# Side-chain replacements in an antibody Fv directed at a TfoX N-terminal domain

The binder covers a patch of strands and adjoining loops where methionine and aromatic side chains lie among lysines and arginines. This surface belongs to a TfoX N-terminal domain-containing protein from an unclassified Armatimonadota bacterium. All structures here are models, and every effect on binding is a prediction drawn from them.

Target sequence: MAFDAELAERVRGVLEQFPLEAGESWGEIKMFGGLCFTLNGKMTVGLGKLRLMIRLSDVDSEEAMASDLVEPMDFTGKPLKNFAYVKEEGFASDEQLLEWIRKSATYVRTLPDKPKKPRKK

Starting Fv: VH: QVQLQESGPGLVKPSETLSLTCTVSGGSSEWYGWSWIRQPPGKGLEWIGYILLGGMTSYNPSLKSRVTISVDTSKKQFSLKLSSVTAADTAVYYCARYEVIEGNLVTLIWGQGTMVTVSS VL: QSALTQPASVSGSPGQSITISCTGTSSDVSDFDDNSWYQQHPGKAPKFMIYDDSKRPSGVSNRFSGSKSGNTASLTISGLQAEDEADYYCSSYWEFQPLAFGGGTKLTVL

Predicted complex (target, then binder):
Amino acid sequence: MAFDAELAERVRGVLEQFPLEAGESWGEIKMFGGLCFTLNGKMTVGLGKLRLMIRLSDVDSEEAMASDLVEPMDFTGKPLKNFAYVKEEGFASDEQLLEWIRKSATYVRTLPDKPKKPRKK
Amino acid sequence: QVQLQESGPGLVKPSETLSLTCTVSGGSSEWYGWSWIRQPPGKGLEWIGYILLGGMTSYNPSLKSRVTISVDTSKKQFSLKLSSVTAADTAVYYCARYEVIEGNLVTLIWGQGTMVTVSS
Amino acid sequence: QSALTQPASVSGSPGQSITISCTGTSSDVSDFDDNSWYQQHPGKAPKFMIYDDSKRPSGVSNRFSGSKSGNTASLTISGLQAEDEADYYCSSYWEFQPLAFGGGTKLTVL
């Protein structure tokens, strides 16, 4: 598998606790060698084989990088903006995981909505 | 169905900037990002780079200092700029979009490709 | 090096089965995730054939099958036909990072 199935079930359990606003829903998509959880189609948290990926605001990314809880997502010598890998100790508890998800969801809610597929009649 | 169309000059002089635009026509579908890929004559496919929803970008290391990829969501345009071109940059250039297919899986849908020649 | 390695060419006769390999090699990666295969006829854009190691999009013949063992993915084409003569590329991702395309394999049908 391209992701940890036990961690996926744990994340689903935490997402069920997360308070959604009107019109919001969680989705799951397989992409880029992992499983991505989406808030109204916008990427929030992802699971790879070894690591948790989190999408964060500029401020939260800088704060996270100043801690020892994350590593940069660095493709070919250039860190990806607004994305980080969370080390295992950074999501050891469900409370920590929920807090990462809360930070991510707060940021993602400010982003433009994705284009939607037209409905067939 | 969704169609991708590359546009831009077919001939670029050495040392100048290659500039391409990709536009979408047809019906809409759920998508998560864009990629540029090229294929020099008689050679294999080479990723140039991609940009995902929210601005996450990655560039081929051999090109990274010369490449800029951007998206204008209001115009539904995906752009490539490749600076300081040489004859080695002569290729068919493809845009592609990461689209959701059956089972919530993301894969590439390709444009038709456009030939760009770098020559004096 | 996170390159994907394919044989430069393979050949087979009509009706035979052939297999094309794709091996991930990297100083930092022992495995790869979510393998895909593309078919490219001359002058055409690549066509998506296999995703998620072994799944086929709707409209792709069941003569095409994918599998993976360790860091090697395989595309098998059974009942080889003349129209299968094309270039075949693998691609893969590792933890939300693209690895590259493989170098391509030219399939000749004799």

H: and L: mark the binder's heavy and light chains, each numbered sequentially, and unprefixed residues belong to the target. Each trial modifies the running best, initially the starting Fv, and is compared with it.

## Trial 1: H:S29 to R, H:L52 to F, L:D33 to E, L:F96 to L

The replacements are S to R at position H:29, L to F at H:52, D to E at L:33 and F to L at L:96. H:S29 has no stable contact, H:L52 touches F32 and L:D33 touches A2, while L:F96 lies against M31, F32, M53 and their neighbors.

Predicted affinity is much lower. The variant cannot be placed reliably on the target, and no single replacement can be blamed.

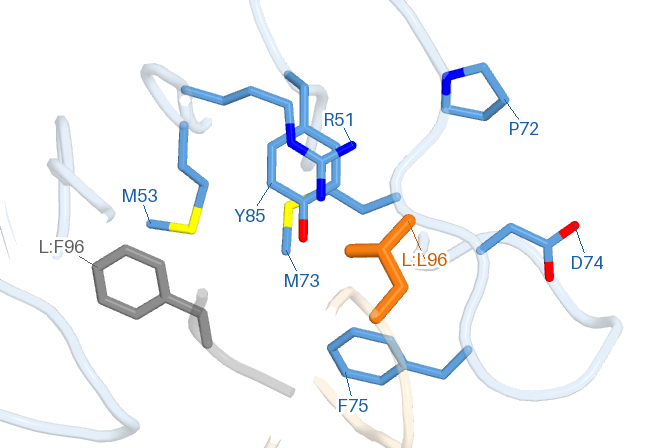
F to L at L:96, overlaid on the earlier pose near M53, F75 and Y85, with the old side chain gray, the new one orange and target residues blue. Throughout, dashed lines are the polar contacts of just the one model drawn; some don't hold up in repeat predictions, and the text doesn't count them.

## Trial 2: H:L53 to E

L to E at position H:53, in CDR-H2, replaces a leucine that only grazes K114.

Predicted binding is improved, and the variant becomes the running best. H:E53 rests against K42, hydrogen-bonds to the M43 backbone and forms a salt bridge with R55. A carboxylate probably suits this basic spot better than a hydrocarbon does.

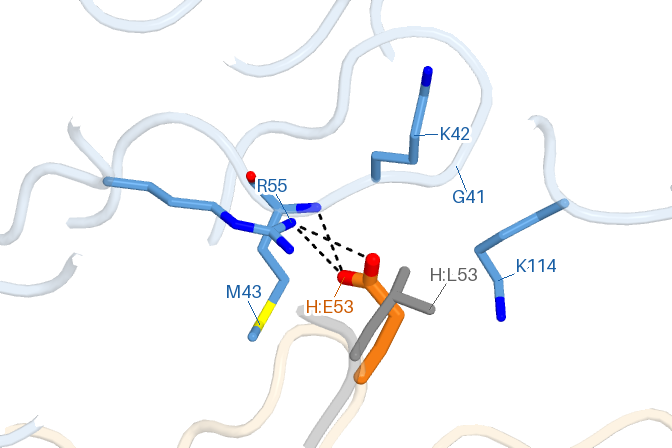
L to E at H:53, with K42, M43, R55 and K114.

## Trial 3: L:W94 to D

W to D at position L:94, in CDR-L3, removes a large ring that scarcely reaches F32 in the running best.

The replacement is predicted to be advantageous and is kept. L:D94 has no persistent partner, but L:D28 gains a salt bridge with K49 and H:T57 meets T76. The benefit may be indirect, through altered loop seating or added negative charge near a basic surface.

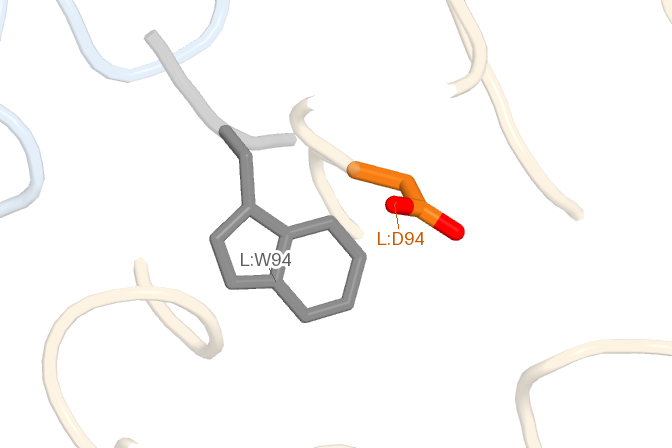
W to D at L:94, with the old binder overlaid on the new pose and no target residue close enough to draw.

## Trial 4: H:S58 to I

S to I at position H:58 enlarges a CDR-H2 residue that lies against F75.

This is predicted to impair binding. Isoleucine still touches F75, but the H:T57–T76 contact and the L:D28–K49 salt bridge disappear. A branched side chain may be too bulky for close approach to this target loop.

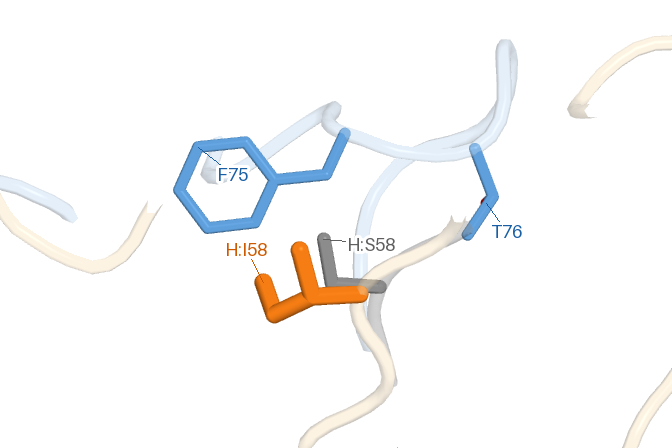
S to I at H:58, beside F75 and T76.

## Trial 5: H:S28 to L

S to L at position H:28 alters a CDR-H1 residue with no lasting target contact.

Predicted binding is essentially unchanged, and serine stays. Leucine also finds no partner, so its extra hydrophobic surface apparently goes unused.

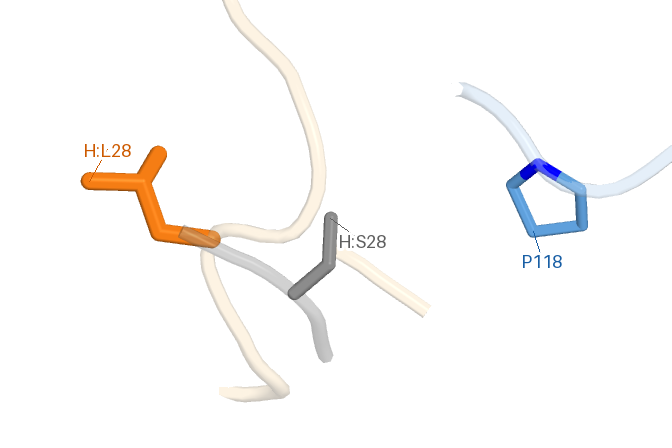
S to L at H:28, near P118.

## Trial 6: H:L52 to Y

L to Y at position H:52 puts a ring where leucine contacts F32 and M43.

Tyrosine is predicted to be tolerated, without clear gain, and is not adopted. It keeps those contacts and adds M31, while H:Y32 loses I29. The gain and loss may offset each other.

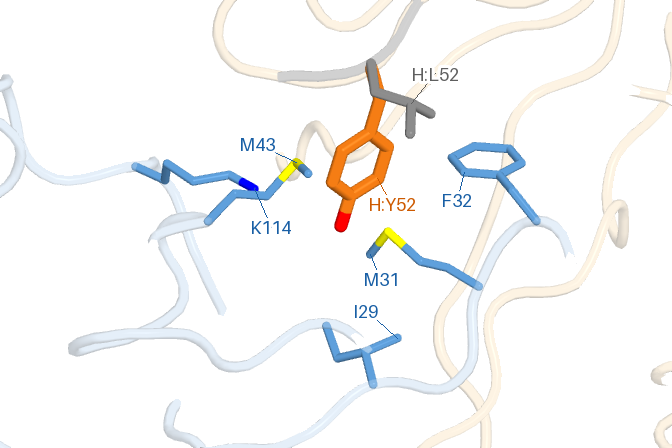
L to Y at H:52, with I29, M31, F32 and M43.

## Trial 7: H:S28 to V, H:M56 to V, H:S58 to W, H:L105 to D

This trial combines S to V at position H:28, M to V at H:56, S to W at H:58 and L to D at H:105. H:S28 is free, H:M56 contacts M53 and F83, and H:S58 contacts F75. H:L105 covers M31 and F32 and makes a backbone hydrogen bond with K30.

The combination is predicted to be highly damaging. H:V28 reaches P118, H:V56 trades M53 for F75 and L80, and H:W58 stays on F75. H:D105 disengages, and H:G103 loses its backbone bond to K30. Placing a charge against hydrophobic residues is one plausible cause, although none is isolated.

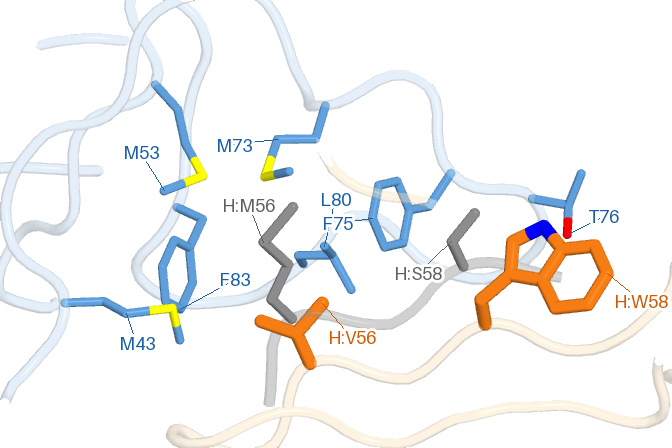
M to V at H:56 and S to W at H:58, with M53, F75, L80 and F83.

## Trial 8: L:L99 to P

L to P at position L:99 changes a CDR-L3 residue that rests on F32.

Predicted affinity is lower. Proline makes no stable contact, and H:K64 takes over from H:T57 at T76. The cost probably reflects poorer coverage of F32, perhaps along with a constrained backbone.

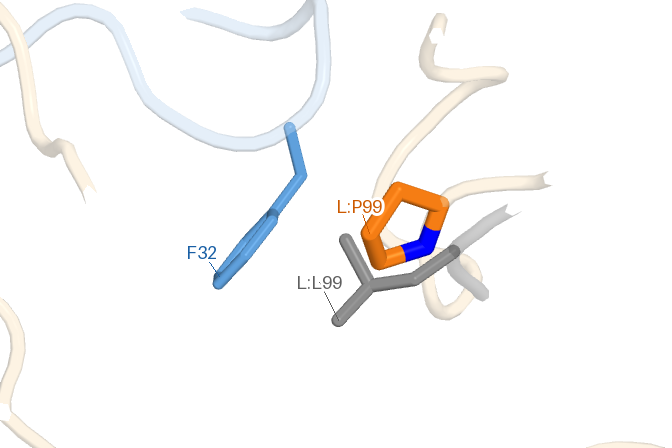
L to P at L:99, beside F32.

## Trial 9: L:P98 to F

P to F at position L:98 replaces a CDR-L3 proline that does not engage the target.

Predicted binding is reduced. Phenylalanine is also unengaged, and although L:Q97 gains contact with F32, the H:S58–F75 and L:D28–K49 interactions are lost. The proline may help by shaping the loop.

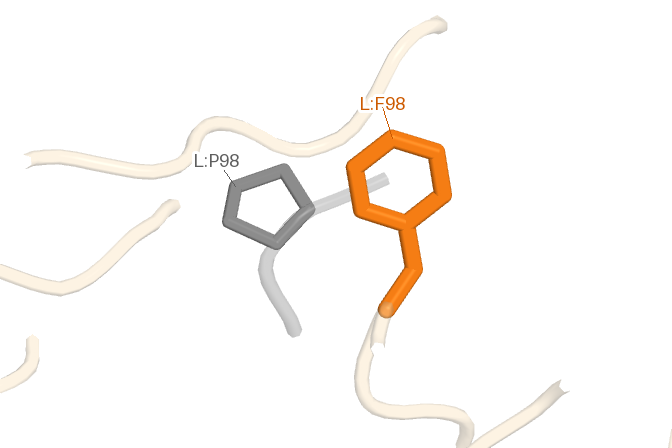
P to F at L:98, with no target residue close enough to draw.

## Trial 10: L:D34 to Y

D to Y at position L:34 replaces a CDR-L1 residue that hydrogen-bonds to the G33 backbone.

Tyrosine is predicted to impair binding severely. It touches A2 and G33 and bonds to the A2 backbone instead, while the heavy chain loses contacts with F32 and T76. The large ring seems to displace the binder from a site suited to a compact polar group.

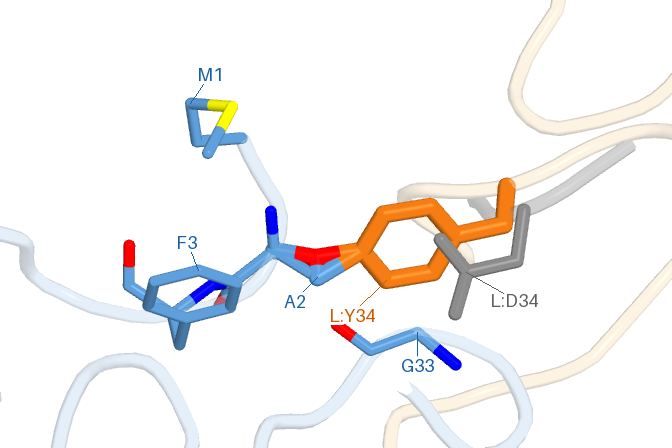
D to Y at L:34, with the old binder overlaid on the new pose near M1, A2, F3 and G33.

## Trial 11: H:S29 to M

S to M at position H:29 lengthens a CDR-H1 side chain that has no regular partner.

Predicted affinity falls sharply, and no reliable pose emerges. Contacts do not explain this. Arginine here accompanies the same result in trial 1, so the loop may accommodate long side chains poorly.

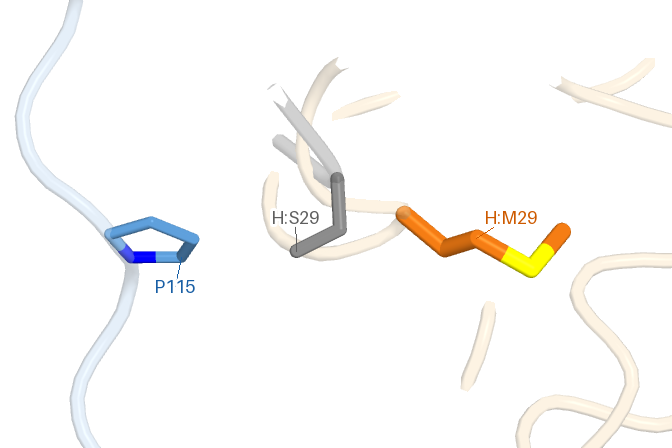
S to M at H:29, overlaid on the earlier pose near P115.

## Trial 12: H:N104 to Y, L:F96 to W

N to Y at position H:104, in CDR-H3, accompanies F to W at L:96. H:N104 only brushes I29 and K30. L:F96, though engaged in the starting Fv, has no stable contact in the running best.

The pair is predicted to improve binding and is carried forward. H:Y104 lies along K30. L:W96 contacts M31, F32, G34, G46, L47, M53, F75 and Y85, and forms a backbone hydrogen bond with F32. The indole plausibly fills this hydrophobic hollow well, but the two contributions cannot be separated.

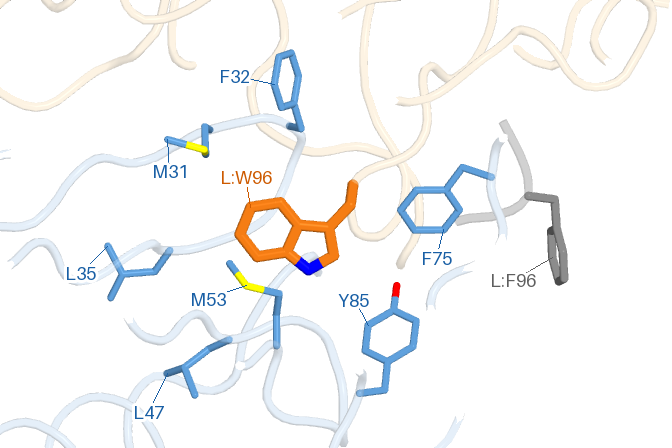
F to W at L:96, with the old binder overlaid on the new pose among M31, F32, M53, F75 and Y85.

## Trial 13: H:E30 to K, H:Y32 to F, H:S58 to A, L:D34 to N

The replacements are E to K at position H:30, Y to F at H:32, S to A at H:58 and D to N at L:34. H:E30 grazes K114, while H:Y32 touches I29 and K114 and bonds to the G41 backbone. H:S58 contacts F75, and L:D34 bonds to the G33 backbone.

Predicted affinity is higher, and all four enter the running best. H:K30 has no stable partner, H:F32 settles on I29, M31 and M43, and H:A58 retains F75. L:N34 touches K30 and bonds to the F32 backbone. Nearby, L:D33 gains a salt bridge with K30 and L:E95 gains backbone bonds with G33 and G34, while L:W96 loses its bond to F32. Better hydrophobic packing and rearranged hydrogen bonds may both contribute.

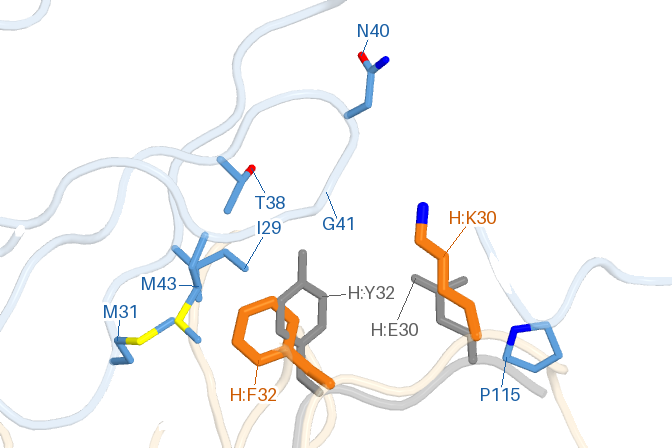
Y to F at H:32 and E to K at H:30, with I29, M31, G41 and M43.

## Trial 14: H:F32 to L, H:L52 to F, L:Y93 to L, L:L99 to I

This trial makes F to L at position H:32, L to F at H:52, Y to L at L:93 and L to I at L:99. H:F32 contacts I29, M31 and M43, and the other three touch the target's F32.

Predicted binding is greatly reduced. H:F52 and L:L93 still reach F32, with H:F52 adding M31, but H:L32 and L:I99 disengage. The L:D33–K30 salt bridge and L:N34–F32 hydrogen bond also vanish. Looser packing around M31 and F32 is a likely collective cause.

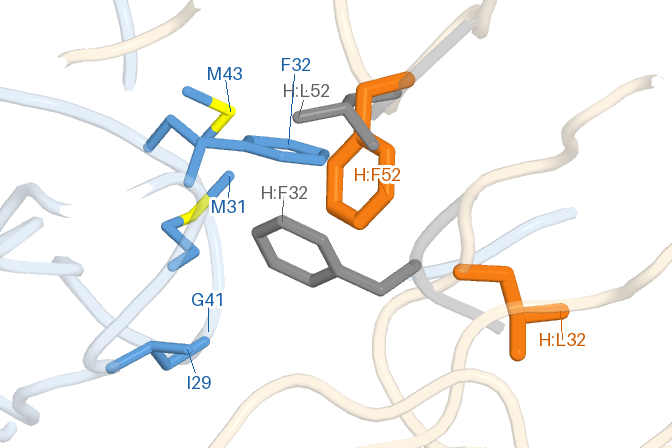
L to F at H:52 and F to L at H:32, with I29, M31, F32 and M43.

## Trial 15: H:M56 to I, L:S30 to G, L:W96 to F, L:Q97 to T

Here M to I at position H:56 joins S to G at L:30, W to F at L:96 and Q to T at L:97. H:M56 contacts M43, M53 and F83, L:S30 hydrogen-bonds to K49, L:W96 occupies the hollow, and L:Q97 skims F75.

Together they are predicted to be very damaging. H:I56 trades M53 for F75 and L80, L:G30 loses the K49 bond, and L:T97 is unengaged. L:F96 keeps only M31 and F75. An underfilled hollow would agree with trial 12, but the other replacements may share responsibility.

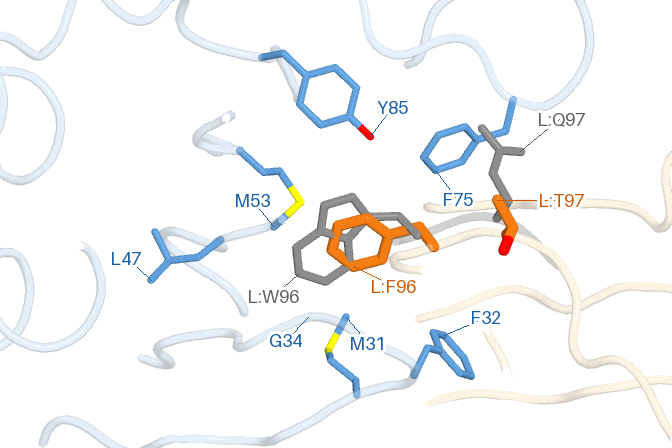
W to F at L:96 and Q to T at L:97, with M31, M53, F75 and Y85.

## Trial 16: H:L105 to W

L to W at position H:105 enlarges the CDR-H3 residue that covers M31 and F32 and pairs with the K30 backbone.

The replacement is predicted to impair binding. Tryptophan preserves the backbone bond and the M31 contact but exchanges F32 for I29. Leucine's shape appears better suited to covering F32.

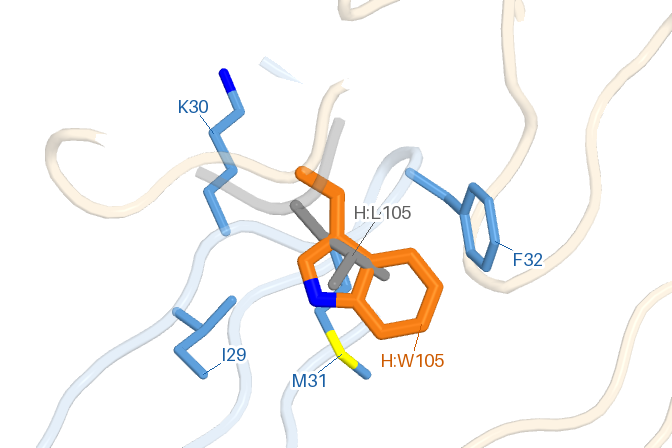
L to W at H:105, with I29, K30, M31 and F32.

## The final design

The overall best is the trial 13 variant, which also carries the replacements from trials 2, 3 and 12. Its predicted binding is much better than that of the starting Fv, and its interface is modeled with confidence.

Final Fv: VH: QVQLQESGPGLVKPSETLSLTCTVSGGSSKWFGWSWIRQPPGKGLEWIGYILEGGMTAYNPSLKSRVTISVDTSKKQFSLKLSSVTAADTAVYYCARYEVIEGYLVTLIWGQGTMVTVSS VL: QSALTQPASVSGSPGQSITISCTGTSSDVSDFDNNSWYQQHPGKAPKFMIYDDSKRPSGVSNRFSGSKSGNTASLTISGLQAEDEADYYCSSYDEWQPLAFGGGTKLTVL

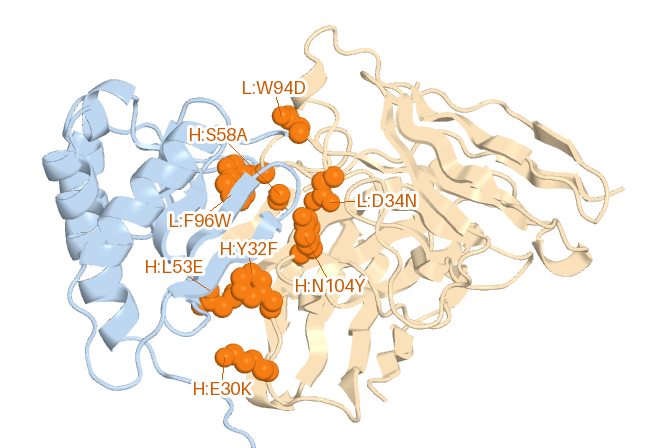
The whole final complex, with the target pale blue, the binder pale orange and side chains that differ from the start as orange spheres.

## What the predictions favor

The predictions favor close hydrophobic packing around the target's M31 and F32. H:L105 covers both, while H:Y50, H:L52, H:Y98, L:Y93 and L:L99 surround F32. The best design also has tryptophan at L:96 in the hollow by M53 and Y85, phenylalanine at H:32 against I29 and M43, and methionine at H:56 reaching M53 and F83. Support for these three comes from combined replacements.

Around this core, the models favor acidic side chains facing basic ones: H:E53 with R55, L:D28 and L:D31 with K49, L:E95 with R51, and L:D33 with K30. Of these, only H:E53 is introduced and tested alone. Backbone hydrogen bonds from CDR-H3 to K30 and from L:E95 to G33 and G34 complete the fit.

Small residues appear preferable at H:29 and H:58, a compact polar one at L:34, aspartate over tryptophan at L:94, and proline at L:98. The predictions argue against added bulk at H:29, H:58, L:34 and H:105, and against replacements that uncover the target's F32.